The target is the protein component of ribonuclease P from Bacillota, part of the enzyme that trims the 5′ ends of precursor tRNAs. The site was a mostly helical surface with adjoining loops, and the binder was a 118-residue nanobody.

Target sequence: MLAKRYRLTKRGSFAYVYKKGETARGKHFTLVFVRGKDAPRIGVSVGNKVGHAVVRNKLKRRIRAVIGSKIRAIKPCQAIVAAKKDAAGLTFAEVESEICSLIAKSNLAIDEKKD

Starting nanobody: QVQLQESGGGLVQPGGSLRLSCIASGRTSSNYNMGWFRQVPGKERTFVSGITWILGTTYYVNSVKGRFTISRDRAKNTVYLQMNSLKPEDTAVYYCAALDISGSLVYWGQGTQVTVSS

The two are predicted to dock like this:
Amino acid sequence: MLAKRYRLTKRGSFAYVYKKGETARGKHFTLVFVRGKDAPRIGVSVGNKVGHAVVRNKLKRRIRAVIGSKIRAIKPCQAIVAAKKDAAGLTFAEVESEICSLIAKSNLAIDEKKD
Amino acid sequence: QVQLQESGGGLVQPGGSLRLSCIASGRTSSNYNMGWFRQVPGKERTFVSGITWILGTTYYVNSVKGRFTISRDRAKNTVYLQMNSLKPEDTAVYYCAALDISGSLVYWGQGTQVTVSS
Repeated sequence: MLAKRYRLTKRGSFAYVYKKGETARGKHFTLVFVRGKDAPRIGVSVGNKVGHAVVRNKLKRRIRAVIGSKIRAIKPCQAIVAAKKDAAGLTFAEVESEICSLIAKSNLAIDEKKD
Repeated sequence: QVQLQESGGGLVQPGGSLRLSCIASGRTSSNYNMGWFRQVPGKERTFVSGITWILGTTYYVNSVKGRFTISRDRAKNTVYLQMNSLKPEDTAVYYCAALDISGSLVYWGQGTQVTVSS
């Protein structure tokens, strides 16, 4: 579950991120993001082409659960995780793996050197 | 608890090729996405390429697409980066990274220098 304080609200924030953001494209998701100074705020976008409302809501909950488990490892930003049509067929582990890779590709993973 | 050791760096002329290797050892699971980052002095470490452990899906920064190829050998816990058509702007220290997909930790190697000199 993604705590409310880490959620991107709809009061122009989605439009701002889409307008100004950088994009990291994956096979099943796209991450659009703007770097910031405040704690990460992450929105989820699942369009009608993914399926009916029950399918879309289940996928949204899954995406938020994945982000919630990783929120402490994400650099300050405003971001949107946008699902492609095929994303509903993924397992939880596959969703987790791709979102992890998009965070890395975006240079948003907190850089903690472990040597 | 994962140790990463890179190899394969060196000096090469523009248009040349190098192959980087990264061997993972220590307490490993097959739950790590693997990747390469690079760093030029005075700048942040930035993503170059990655490969997911479940599906083997590959990712590249746009500037290396078509020139670099990431691959893996699961049996040897090794990831490779084939670097072709090298340009001076590819000059950097290249770091192997292992990202724990079920956690929030990133493990880094010590880096290997790649220098593309005219």

Residues are numbered sequentially along each chain, not by an antibody scheme. All structures and binding outcomes were computed, not measured.

At the start, the binder's CDR1 and CDR2 lay along the target helix running from A93 to K105, while CDR3 reached between that helix and target K70 and A73. The framework also took part, with binder E44 and R45 forming salt bridges to target K75 and D111, respectively.

In the first trial, N33Y/G103S made the nanobody a far poorer predicted binder than the starting design. Binder N33 in CDR1 had hydrogen-bonded to target S97 and S101, and the backbone of binder G103 in CDR3 to target K70. The variant could not be placed reliably. Tyrosine may have been too bulky for the asparagine's polar niche, but neither mutation was tested alone.

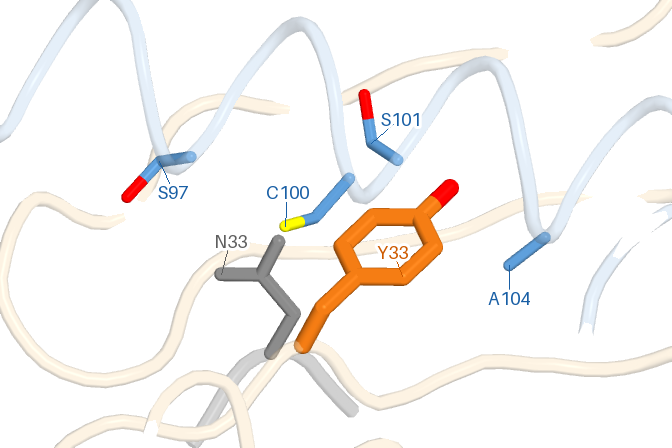
Binder N33Y near target S97, C100, S101 and A104, with the old side chain gray, the new one orange and target residues blue. In every panel, a dashed line is a polar contact in that particular model; the text follows the consensus of the predictions, so the two can differ.

With G103Y/S104L, the binder appeared in the model to bind more tightly than the starting design. In CDR3, S104 had rested against target A73, whereas leucine also reached target K70, I74, C100, I103 and A109. Binder Y103 only grazed target A73, and the backbone bond to target K70 shifted to binder S102. Filling a largely nonpolar pocket plausibly helped, although the credit belonged to the pair. Both mutations were carried forward.

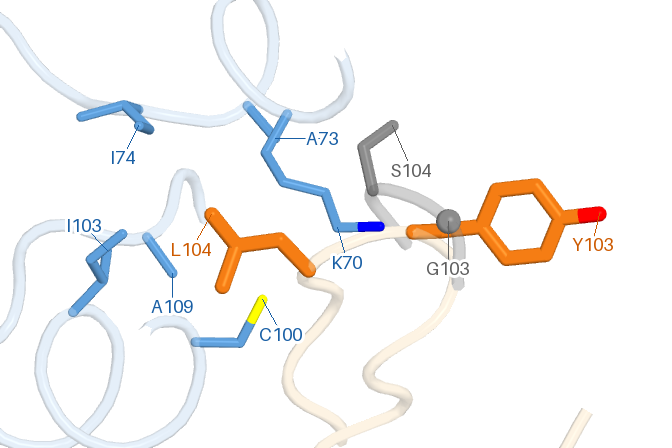
Binder G103Y/S104L with target K70, A73, I74, C100, I103 and A109.

The complex bearing L99H was predicted to be far looser than that of the best design so far. Binder L99 in CDR3 had lain against target C100, S101 and A104, and with histidine no dependable arrangement emerged. A polar ring probably suited this patch less well than an aliphatic chain.

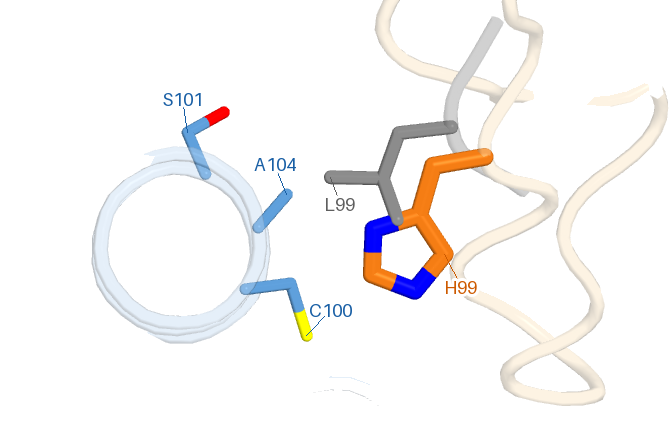
Binder L99H beside target C100, S101 and A104.

Adding S102T to the best design so far was expected to make little difference to binding, and it was not kept. This CDR3 residue hydrogen-bonded to target K70 through its backbone, which serine and threonine both did.

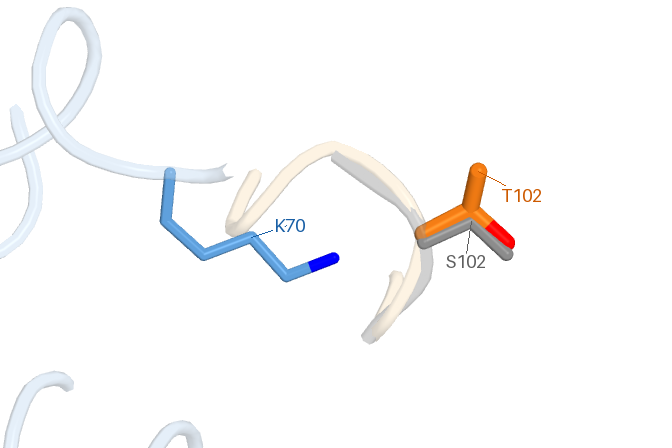
Binder S102T beside target K70.

Next came S102T/V106F, which improved predicted binding over the best design so far. Binder V106 in CDR3 had only brushed target A104, A109 and E112, while phenylalanine settled against A109. Binder T102 made just glancing contact with target K70 and E96. Since S102T alone had been neutral, the gain probably came from the larger nonpolar side chain at 106. Both mutations were retained.

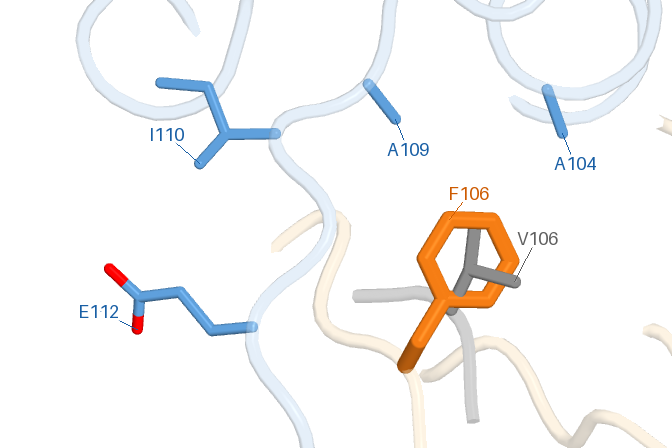
Binder V106F with target A104, A109, I110 and E112.

Relative to that new best design, N33D/L104S greatly weakened the modelled association, leaving no trustworthy placement. It put a charge on the binder residue that had hydrogen-bonded to target S97 and S101, and removed the leucine from the pocket around target A73, C100 and I103. Either change could have been responsible.

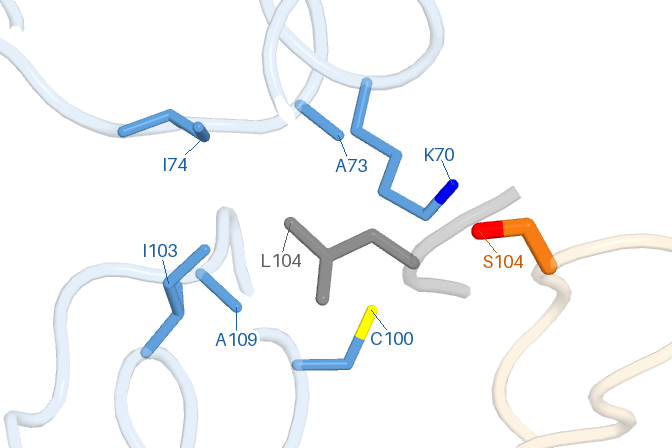
Binder L104S, overlaid on the earlier design's pose, with target K70, A73, I74, C100, I103 and A109.

F106E made the nanobody a much poorer predicted binder than the best design so far. The binder's phenylalanine had covered target A109, and the glutamate variant found no reliable binding position. Likely causes were the loss of nonpolar contact and the arrival of a negative charge near target D111 and E112.

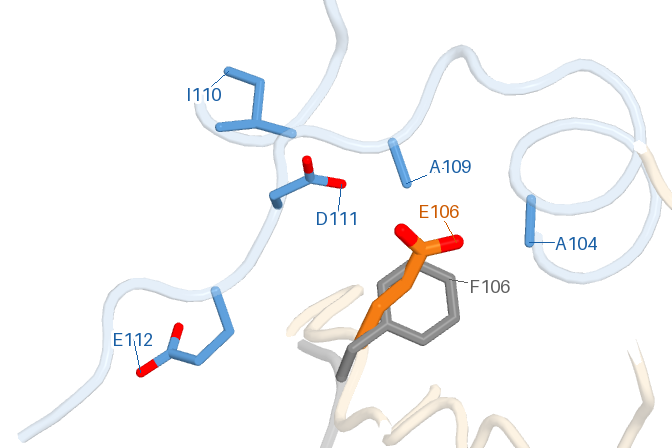
Binder F106E near target A109, D111 and E112.

With T52Q, the binder was computed to hold the target about as tightly as the best design so far. Binder T52 in CDR2 had scarcely reached target S97 and S101, while the longer glutamine hydrogen-bonded to S97. Such a bond may merely replace one to water. Threonine stayed.

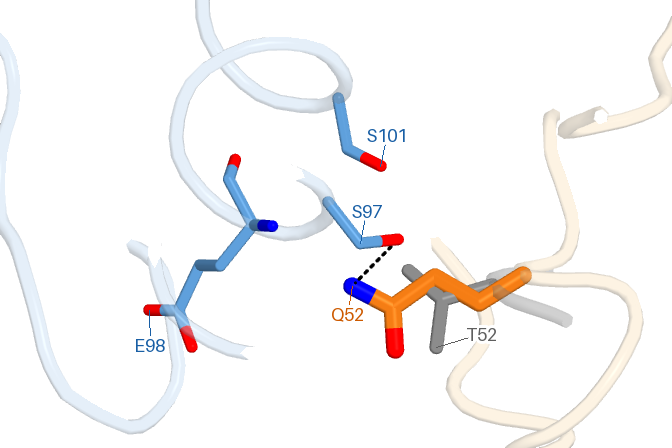
Binder T52Q with target S97, E98 and S101.

The complex carrying Y59I/Y107M was predicted to be about as tight as that of the best design so far, and the pair was dropped. Binder Y59 in CDR2 had touched target G26, S101, L102 and K105, of which isoleucine kept only K105. Binder position 107 had no lasting contact either way. New contacts elsewhere, including a hydrogen bond from binder E44 to target N107, may have offset the losses.

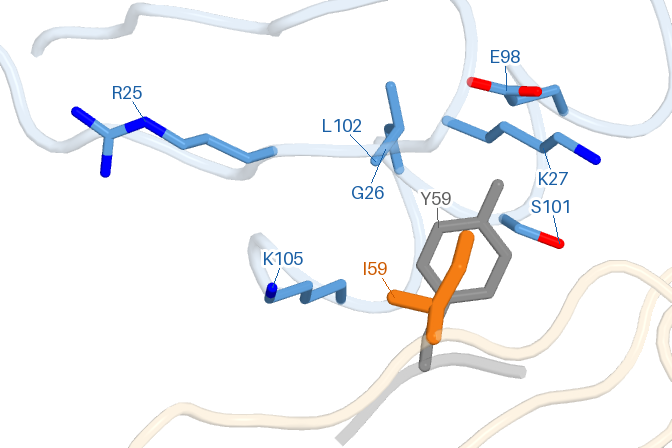
Binder Y59I with target G26, K27, S101, L102 and K105.

Adding T28I/W53L was expected to make binding tighter than in the best design so far, and both mutations were carried forward. Neither binder position, 28 in CDR1 or 53 in CDR2, touched the target consistently before or after. The contacts did not explain this gain.

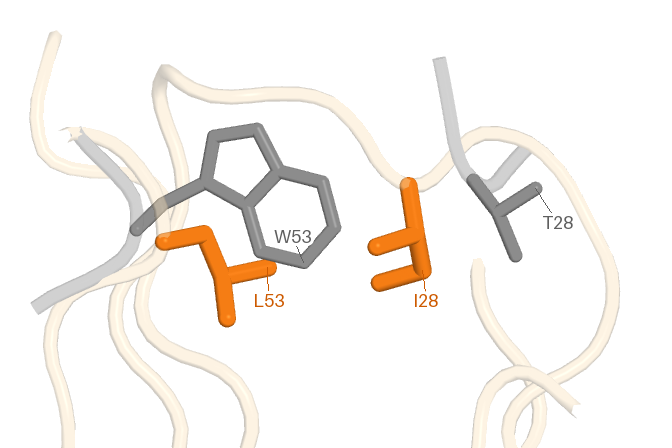
Binder T28I/W53L, with no target residue close enough to be drawn.

The next trial was I101L, which left predicted binding about level with the best design so far and was not adopted. At this CDR3 position, both isomers pressed against target E96, S97 and C100 and kept the backbone bond to target K70. The site apparently tolerated either branching pattern.

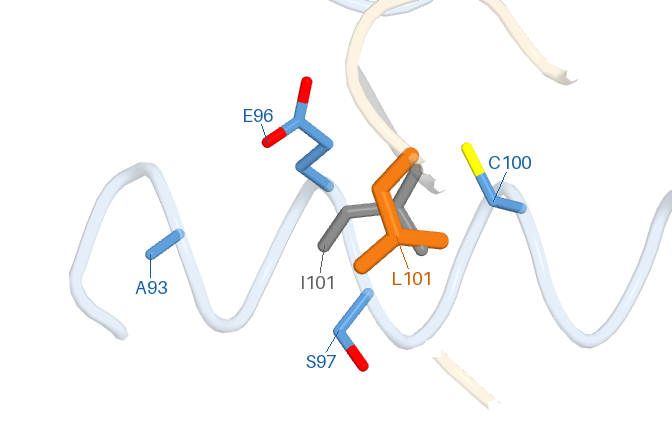
Binder I101L against target A93, E96, S97 and C100.

Relative to the best design so far, I54H weakened the predicted association. Both side chains at this CDR2 position lay against target A93 and E94, so no lost contact accounted for the result. Isoleucine may simply have matched the nonpolar parts of those residues better than the more polar histidine.

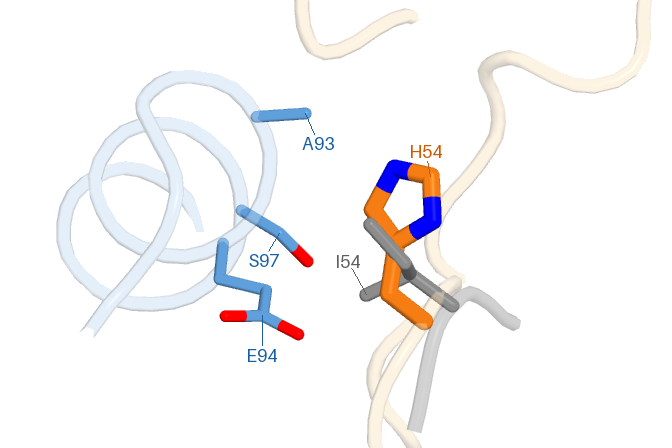
Binder I54H beside target A93, E94 and S97.

With Y59R/T102G, the binder appeared in the model to bind far less tightly than the best design so far, and its position became uncertain. Binder Y59 had leaned on target S101, L102 and K105, and the backbone of binder T102 had bonded to target K70. Arginine might have repelled target K105, or glycine might have loosened CDR3; the trial could not separate these effects.

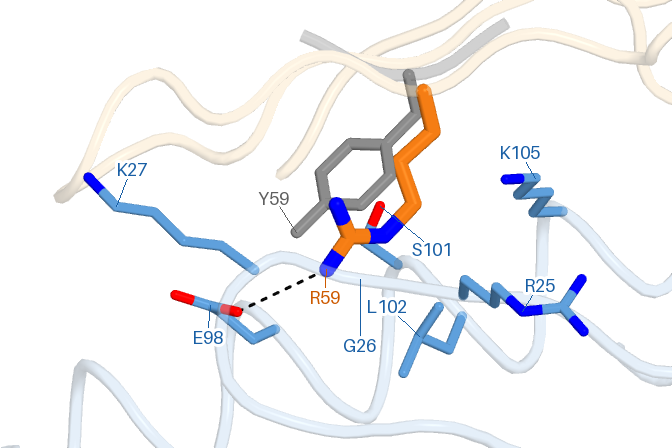
Binder Y59R with target R25, K27, S101, L102 and K105.

The complex bearing L53D/T102S was computed to be much looser than that of the best design so far. Binder position 53 still made no stable contact, and binder S102 kept the backbone bond to target K70, although binder Y60 lost its own to target K105. These small shifts hardly explained so large a drop. Serine and threonine had been equivalent at 102 in an earlier design, so suspicion fell on the aspartate.

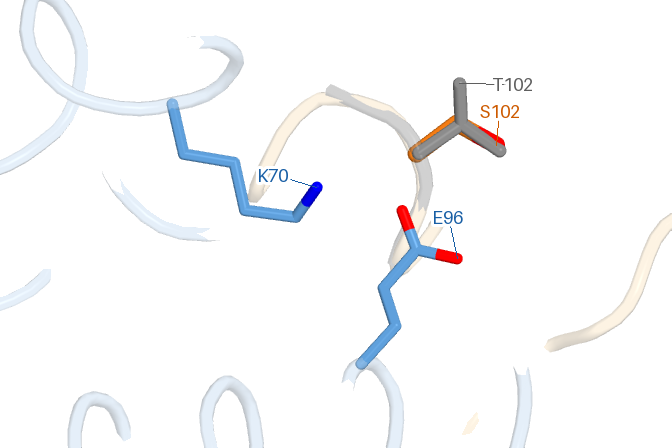
Binder T102S near target K70 and E96.

Adding L99I was predicted to tighten binding relative to the best design so far, and it was kept. The binder's leucine had rested on target C100, whereas isoleucine only skimmed target A104. Binder T102 gained a backbone hydrogen bond to target S69, while binder Y60 lost its bond to target K105. The β-branched side chain may have helped indirectly, by adjusting the shape of CDR3.

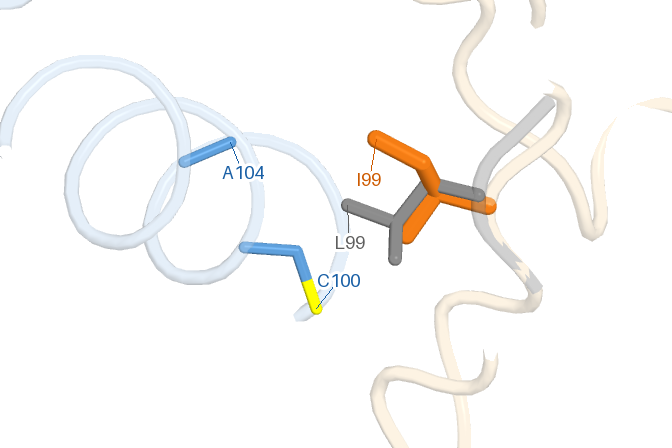
Binder L99I beside target C100 and A104.

Then came T52S/L104Y, which left computed binding about the same as in the best design so far and was not retained. Binder S52 gained a hydrogen bond to target S97. Binder Y104 kept the leucine's packing and added hydrogen bonds to the backbone of target C100 and A104, but binder T102 lost its bond to target S69. The pocket seemed to accept an aromatic ring, though the pair brought no net benefit.

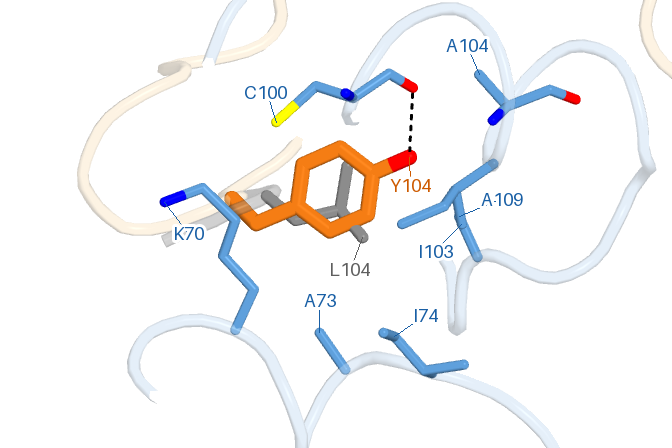
Binder L104Y with target K70, A73, C100, I103, A104 and A109.

The best design overall carried T28I/W53L/L99I/S102T/G103Y/S104L/V106F. It was predicted to bind far better than the starting nanobody, with a confidently modelled interface.

Final sequence: QVQLQESGGGLVQPGGSLRLSCIASGRISSNYNMGWFRQVPGKERTFVSGITLILGTTYYVNSVKGRFTISRDRAKNTVYLQMNSLKPEDTAVYYCAAIDITYLLFYWGQGTQVTVSS

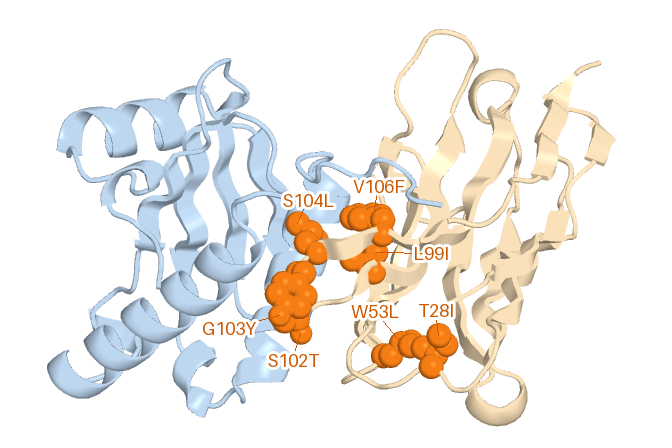
The whole final complex, with the target pale blue, the binder pale orange and side chains that differ from the start as orange spheres.

Against this target, the predictions favored a CDR3 combining nonpolar side chains with backbone hydrogen bonds to target S69 and K70. That meant leucine, or apparently tyrosine, at binder 104 in the pocket around target A73, C100 and I103, and phenylalanine at binder 106 against target A109. Isoleucine was preferred at binder 99, while isoleucine or leucine served at 101 and serine or threonine at 102.

Along the target helix, the favored design kept the small polar N33 against target S97 and S101, the aliphatic I54 against target A93 and E94, and the aromatic Y59 against target S101, L102 and K105, though isoleucine was tolerated there in a pair. Binder framework residues E44, F47 and W108 also lined the interface but were never varied.

The predictions disfavored histidine at binder 54 or 99, glutamate at 106 and probably aspartate at 53. Replacements of binder N33, along with L104S, Y59R and T102G, fared poorly but were only tried in pairs. Extra side-chain hydrogen bonds brought no clear predicted gain, so the safer course was to preserve nonpolar packing and be wary of new charges, even at positions that did not touch the target.